Improving a minibinder against a cyanobacterial DUF1400 protein

The target was a DUF1400 domain-containing protein from Cyanophyceae: MRLFSLLLRYGFASWVSAAIVFSSTSVFAAERVVLKYRAFRESIAIEDLTKFARTGEMSPDLRVNLALARQDPQTIRQSLTNTVTVDPILLDRFLNNALGELLLDEIGKTIHPPSRQANRQALRAAITLSARDRQLSLLEILQNYPTTDVEVEGDRLEAVYSQLRRLEGTLKNFLK

The starting design was a 64-residue minibinder: SAYDEFESKAAGLRFLRRKIRYLTRRIRELRAKGDEADPKELQSYEDQLLFAKAWYADVEREPD

The predicted pose of the binder on its target:
């Protein structure tokens, strides 16, 4: 019996419940990122972040916002687009146990809805959907986040990528 | 269920116990090296051990 097919079925049941609730009541994917740096808050369209990630071109608003936040555009682009490779089945097992829930809560301090309600469930759904092709990036998590606005603590974004890289290593080495 | 990919709850517990024993031994060996141990390698085994223990707890908690 293949280990991963049964894990996917269990995790799918959890995700389907959360995804169905979001699909039936609201926009399924985020449209805007609210970038926060202490007292500084700026809204950026997901479309503008996507174009920046794909081409390197910044909208005028994005250019100003990164400059005000004192962020190097190339560093931000790399943080958004760098991928980790994860087995979707093993990832789902991890995200649905106590250790994974602690990681979701920690990432949720950085990436969350404006309401801060259902942070763990929303983030689990976004990560799971983003990793279905075995590759996961921060941009994909934001694109697949199940609220119209997603808030990001901008000075913590690189730390989230580091946590995802650590998770990548853990899951890859576990099966060896 | 937390053990669906195994033949049984007992099979899942056996696999995870063996993984935990292996990881515990590897961590002990690396810590005995002191400053010569690769900190990234040690961190990797420690993370795997936490994952294995969390999975074991999930399996143990479920009925047969």
């Amino acid at each position: 019996m293949r280990l991963f097919s049964l894990l996917l079925r269990y995790g799918f049941a959890s995700w389907v419940s959360a995804a169905i609730v979001f699909s039936s009541t609201s926009v399924f994917a985020a449209e805007r990122v609210v970038l926060k740096y202490r007292a500084f808050r700026e809204s950026i369209a997901i479309e503008d972040l996507t174009k920046f990630a794909r081409t390197g071109e910044m909208s005028p608003d994005l250019r100003v916002n990164l400059a005000l936040a004192r962020q190097d555009p190339q560093t931000i682009r790399q943080s958004l687009t760098n991928t980790v490779t994860v087995d979707p089945i093993l990832l789902d097992r991890f995200l649905n146990n106590a250790l994974g829930e602690l990681l979701l809560d920690e990432i949720g301090k950085t990436i969350h809805p404006p309401s801060r309600q259902a942070n763990r469930q929303a983030l689990r759904a976004a990560i799971t959907l983003s990793a279905r092709d075995r590759q996961l990036s921060l941009l994909e998590i934001l694109q697949n986040y199940p609220t119209t606005d997603v808030e990001v603590e901008g000075d913590r974004l690189e730390a989230v990528y580091s946590q995802l890289r650590r998770l990548e290593g853990t899951l890859k080495n576990f099966l060896k | 269920s937390a053990y669906d990919e195994f033949e049984s709850k007992a099979a899942g517990l056996r696999f995870l116990r063996r993984k935990i024993r292996y990881l515990t031994r590897r961590i002990r060996e690396l810590r005995a090296k002191g400053d010569e141990a690769d900190p990234k390698e040690l961190q990797s085994y420690e993370d795997q051990l936490l994952f294995a223990k969390a999975w074991y707890a999930d399996v143990e908690r479920e009925p047969d």

The site joined a helical stretch of the target, including I89, L90, R93 and F94, to its last helix and tail, from R166 to K176. The binder met it mainly through its second helix, with F51 and W55 against hydrophobic side chains such as target F174. All structures and outcomes here were computed, so however reasonable they seem, they remain unmeasured predictions.

The first mutant changed Q to K at position 48 and L to A at position 50, both in the second helix. Q48 had rested against target T170, N173 and F174, while L50 only grazed target L99. The mutant was predicted to bind more tightly and became the current lead. K48 hydrogen-bonded to the backbone of target G169, T170 and K172, and binder F15 and L16 gained contacts with the target's tail. Lysine suits the exposed carbonyls at a helix end, a plausible explanation, although neither change was tested alone.

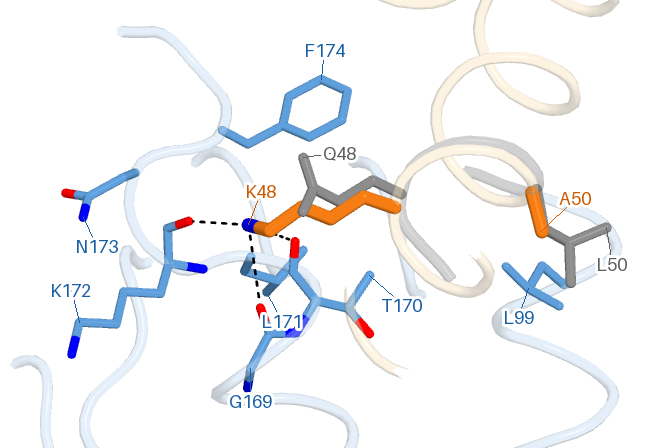
Q to K at position 48 and L to A at position 50 near target L99, G169, T170 and K172, with old side chains gray, new ones orange and target residues blue. Dashes in these pictures mark polar contacts in a single prediction; the description keeps to bonds found in a majority of the models.

Next, the binder's opening loop received A to Y at position 2 and F to H at position 6. The old residues had brushed target R93 and R2, respectively. Predicted binding was far weaker. The mutant could not be placed reliably on the target, and such faint contacts did not explain why.

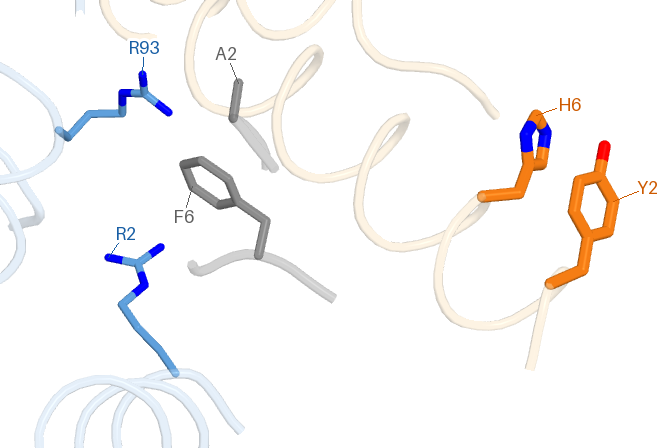
A to Y at position 2 and F to H at position 6, overlaid on the lead's pose near target R2 and R93.

S to E at position 1 replaced a residue in marginal contact with target R9 and R93. This mutant was predicted to bind much more weakly. Its placement was uncertain, even though an acid near arginines might have seemed attractive.

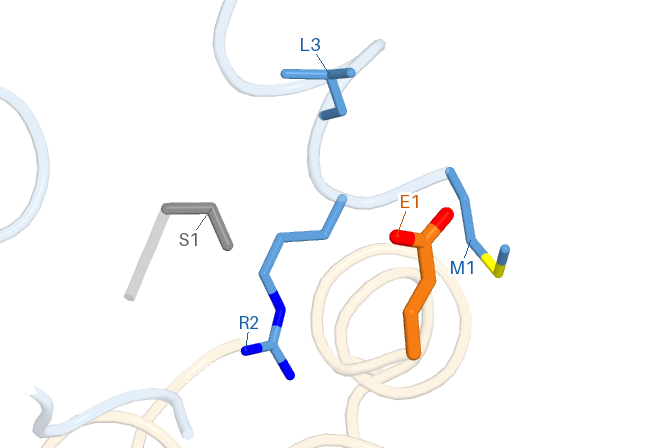
S to E at position 1, overlaid on the lead's pose near target M1, R2 and L3.

K to L at position 48 came with F to D at position 51. K48 had bonded to the target's backbone, and F51 had nestled among target R93, F94, T170, L171 and F174. The pair was predicted to bind far more weakly, with no dependable arrangement. Leucine's side chain cannot donate hydrogen bonds, and aspartate is costly to bury, so either could have been responsible.

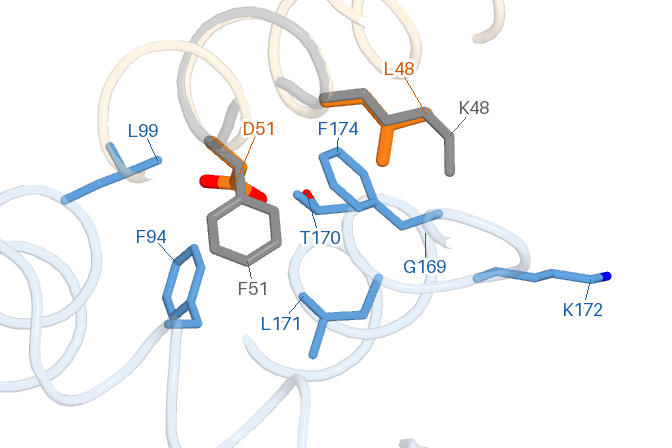
K to L at position 48 and F to D at position 51, overlaid on the lead's pose near target F94, T170 and F174.

Another mutant combined E to I at position 7, which had no lasting target contact, with K to S at position 48, the partner of target G169, T170 and K172. It was expected to bind more weakly. The binder shifted, and S48 kept only the bond to target T170. New contacts from binder S44 and Y45 apparently did not compensate. Serine was probably too short to replace lysine, though position 7 may also have mattered.

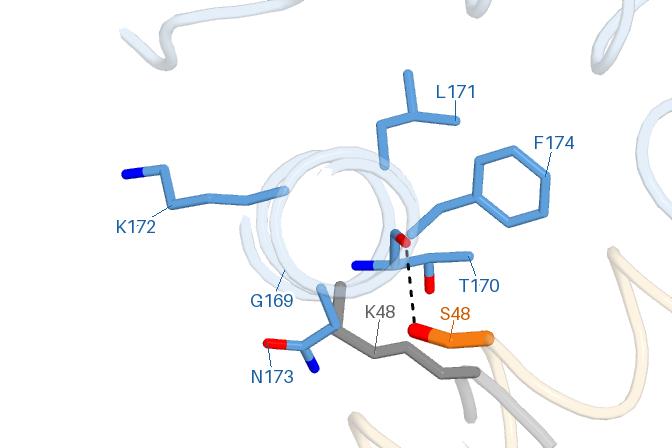
K to S at position 48 near target G169, T170 and K172.

E to I at position 7 was then paired with D to L at position 47, where the aspartate had touched target T170 and formed a salt bridge with target R166. Computed binding weakened greatly, and no trustworthy complex emerged. Losing the charge pair was a likely cause, but was not tested separately.

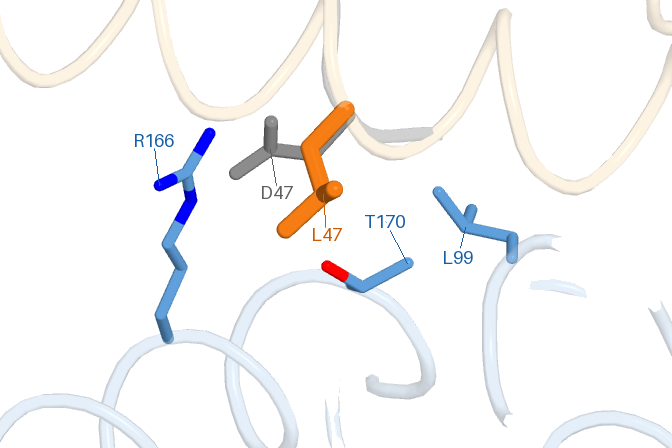
D to L at position 47, overlaid on the lead's pose near target R166 and T170.

D to L at position 4 accompanied A to E at position 54. D4 had skimmed target R9, and A54 target N97 and L99. The prediction was for weaker binding. The binder moved, with L4 resting on target I89 and E54 making only glancing contact. These contacts gave no clear reason for the loss.

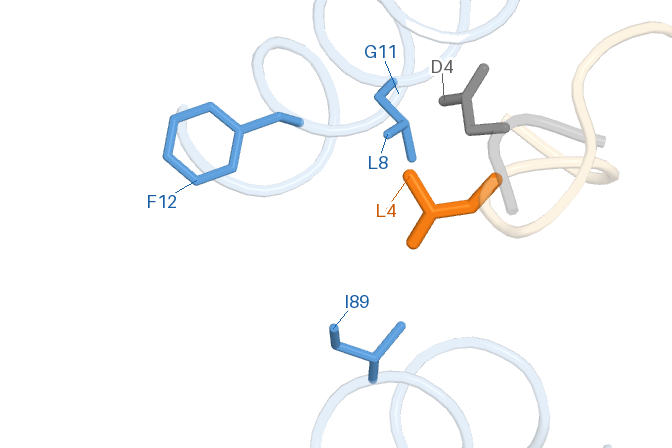
D to L at position 4 near target L8, F12 and I89, with the old binder overlaid on the new pose.

F to L at position 6 altered a loop residue that had scarcely reached target R2. The mutant was predicted to bind much more weakly and could not be positioned reliably. The faint original contact left this unexplained.

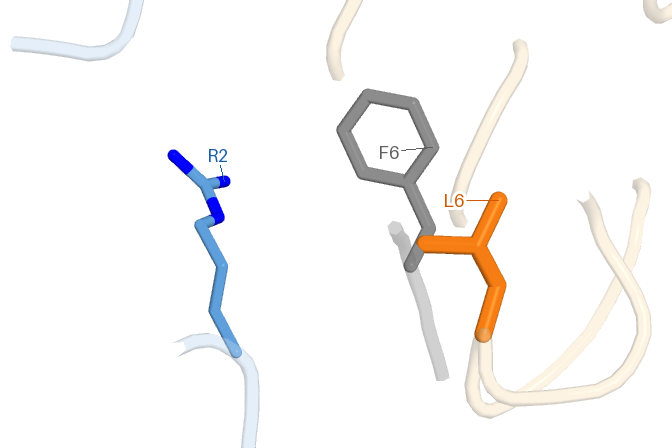
F to L at position 6, overlaid on the lead's pose near target R2.

In the first helix, K to W at position 19 replaced a lysine that lay against target F174 and hydrogen-bonded to the backbone of target F174 and K176. Far weaker binding was predicted, without a convincing arrangement. A rigid, uncharged ring probably could not reproduce lysine's hold on the tail.

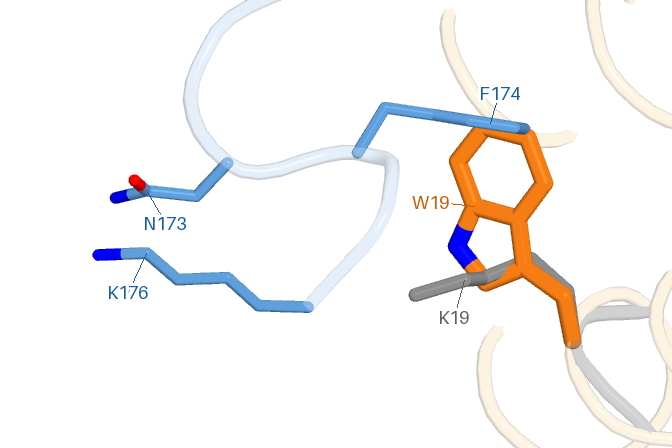
K to W at position 19, overlaid on the lead's pose near target F174 and K176.

K to M at position 19 came next, with F to L at position 15, whose ring had leaned on target L175. This mutant was expected to bind far more weakly, and its placement was unresolved. Methionine is flexible like lysine but lacks the amino group, suggesting that the polar tip mattered, although losing F15 could have contributed.

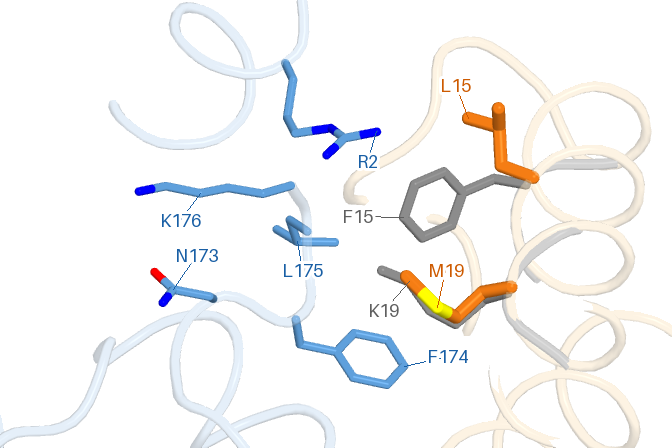
K to M at position 19 and F to L at position 15, overlaid on the lead's pose near target F174, L175 and K176.

L to Y at position 16 was combined with F to Q at position 51. Both old residues had touched target F174, with F51 also against target F94 and L171. Predicted binding was much weaker, with no reliable complex. A polar amide likely suited this hydrophobic patch poorly, and tyrosine may have crowded it.

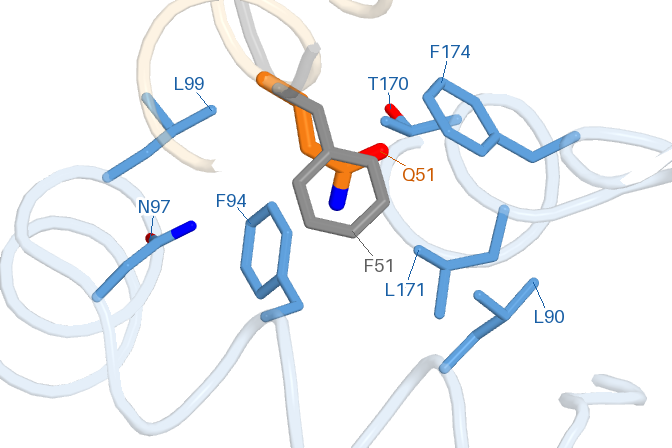
F to Q at position 51, overlaid on the lead's pose near target F94, L171 and F174.

A to E at position 2 put an acid where alanine had grazed target R93. The mutant was predicted to bind far more weakly. Its position on the target was uncertain, and the contacts offered no explanation.

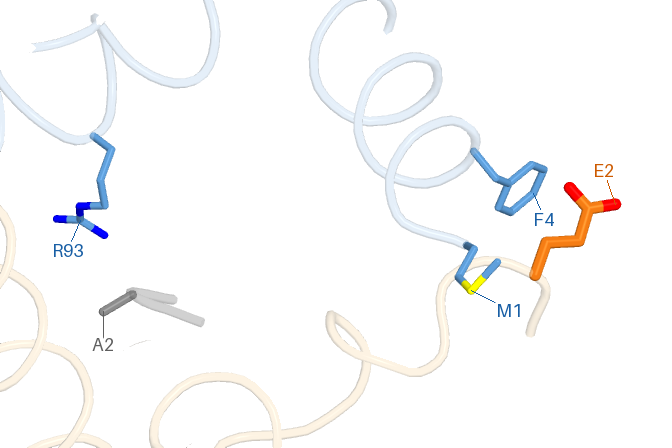
A to E at position 2, overlaid on the lead's pose near target M1, F4 and R93.

A to Q at position 50 and A to E at position 54 lengthened side chains that had brushed target L99 and, for A54, target N97. Together they were predicted to bind much more weakly. Q50 lay against target L99 and E54 hydrogen-bonded to target N97, but the binder shifted. Both mutants carrying E54 had moved, hinting that this edge suited a small residue.

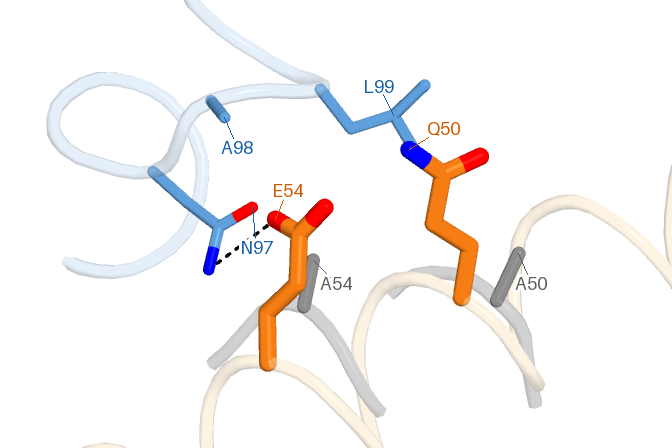
A to Q at position 50 and A to E at position 54 near target N97, A98 and L99.

F to N at position 6 and F to M at position 51 removed rings that had, respectively, skimmed target R2 and filled the patch around target F94 and F174. Computed binding was far weaker, with no dependable placement. Even hydrophobic methionine may have been a poor substitute for a flat ring, but position 6 had already proved sensitive alone.

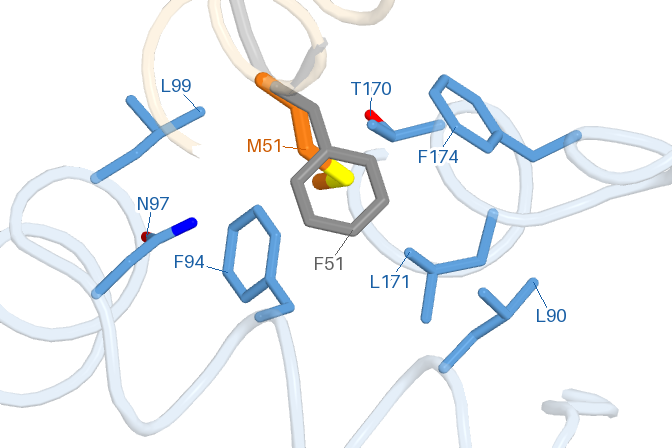
F to M at position 51, overlaid on the lead's pose near target F94, L171 and F174.

E to Q at position 5 came with K to E at position 40. In the current lead, E5 had rested on target I89, while K40, in the second helix, had no persistent target contact. The mutant was predicted to bind more tightly, and both changes were kept. Q5 stayed on target I89, binder S44 gained a hydrogen bond to the backbone of target G169, and binder A54 settled against target L99. A neutral amide may have suited the isoleucine better, or E40 may have complemented the positively charged site.

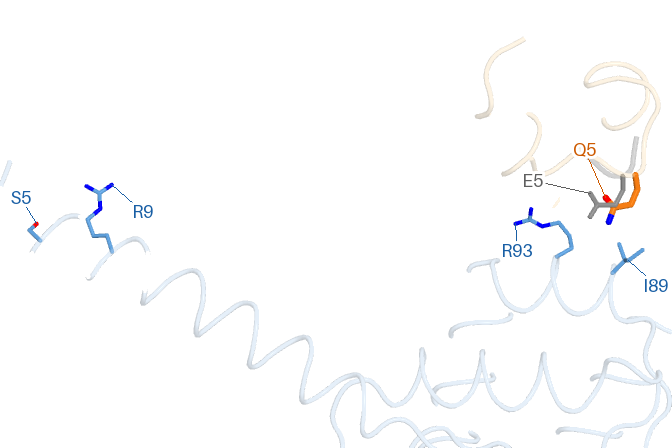
E to Q at position 5 near target R9, I89 and R93.

F to Q at position 15 was tried with W to Y at position 55. F15 had touched target L175, and W55 had spanned target L90, R93, F174 and L175. Much weaker binding was predicted. Q15 hardly reached target L175, and Y55 retained only target R93 and F174. Reduced hydrophobic coverage from either change was the likely cost.

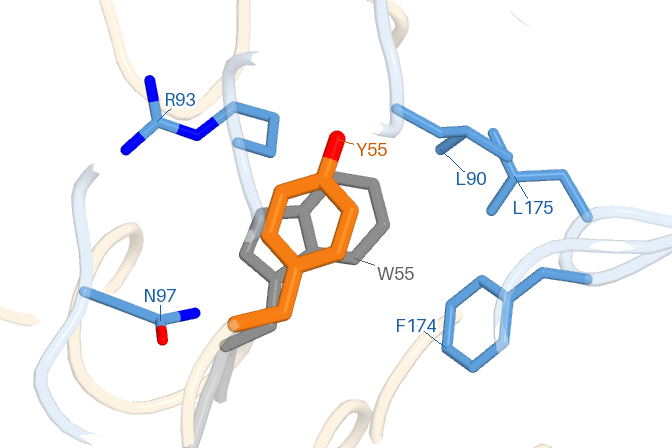
W to Y at position 55 near target L90, R93, F174 and L175.

S to N at position 44 altered the second-helix residue bonded to the backbone of target G169. Predicted to bind more tightly, this mutant became the current lead. N44 kept that bond, while binder L16 lost contact with target F174. The longer amide may have offered better bonding geometry, though no added contact explained the gain.

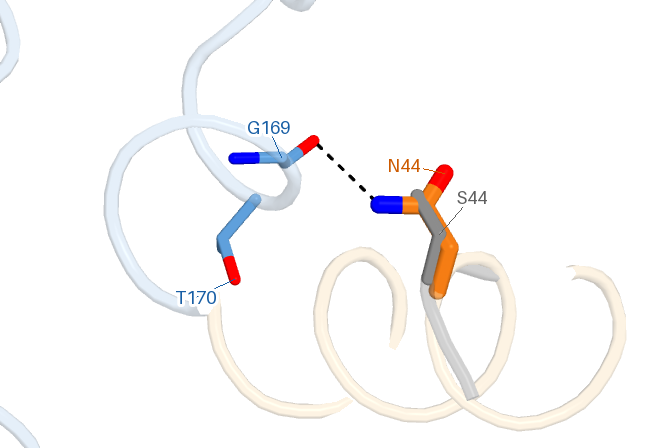
S to N at position 44 near target G169 and T170.

Q to I at position 5 replaced the loop residue lying against target I89. The mutant was predicted to bind far more weakly. I5 still touched target I89, so the contacts did not account for the loss.

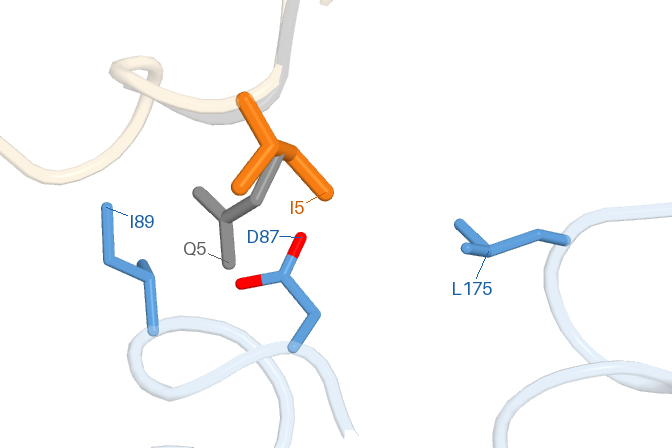
Q to I at position 5 near target D87, I89 and L175, with the old binder overlaid on the new pose.

The best design carried Q5, E40, N44, K48 and A50, and was predicted to bind far more tightly than the start: SAYDQFESKAAGLRFLRRKIRYLTRRIRELRAKGDEADPEELQNYEDKLAFAKAWYADVEREPD

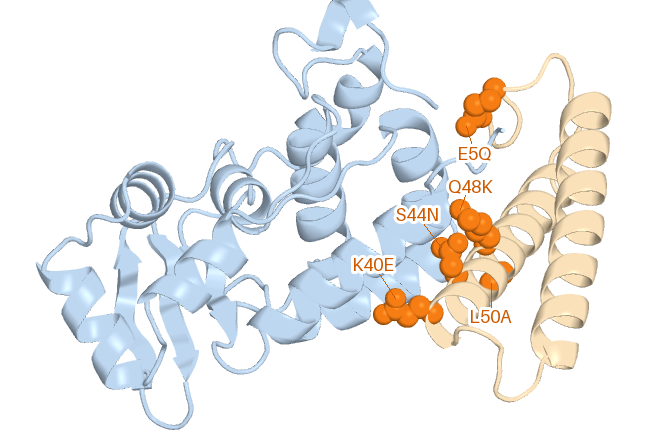
The final complex, with the target pale blue, the binder pale orange and side chains that differ from the start as orange spheres.

Overall, the predictions favored an aromatic core, with binder F51, W55 and F15 covering target L90, F94, L171, F174 and L175. Around it they favored hydrogen-bond donors that reached the target's backbone between G169 and K176: asparagine at binder position 44 and lysines at 19 and 48. The best design also paired binder D47 with target R166 and binder D58 with target R93, and had glutamine at position 5 and small alanines at 50 and 54. The predictions argued against replacing the core rings, removing those lysines or D47, enlarging the alanines, or putting isoleucine at position 5, although much of this evidence came from paired changes. They also favored leaving binder S1, A2 and F6 alone, however lightly these seemed to touch the target.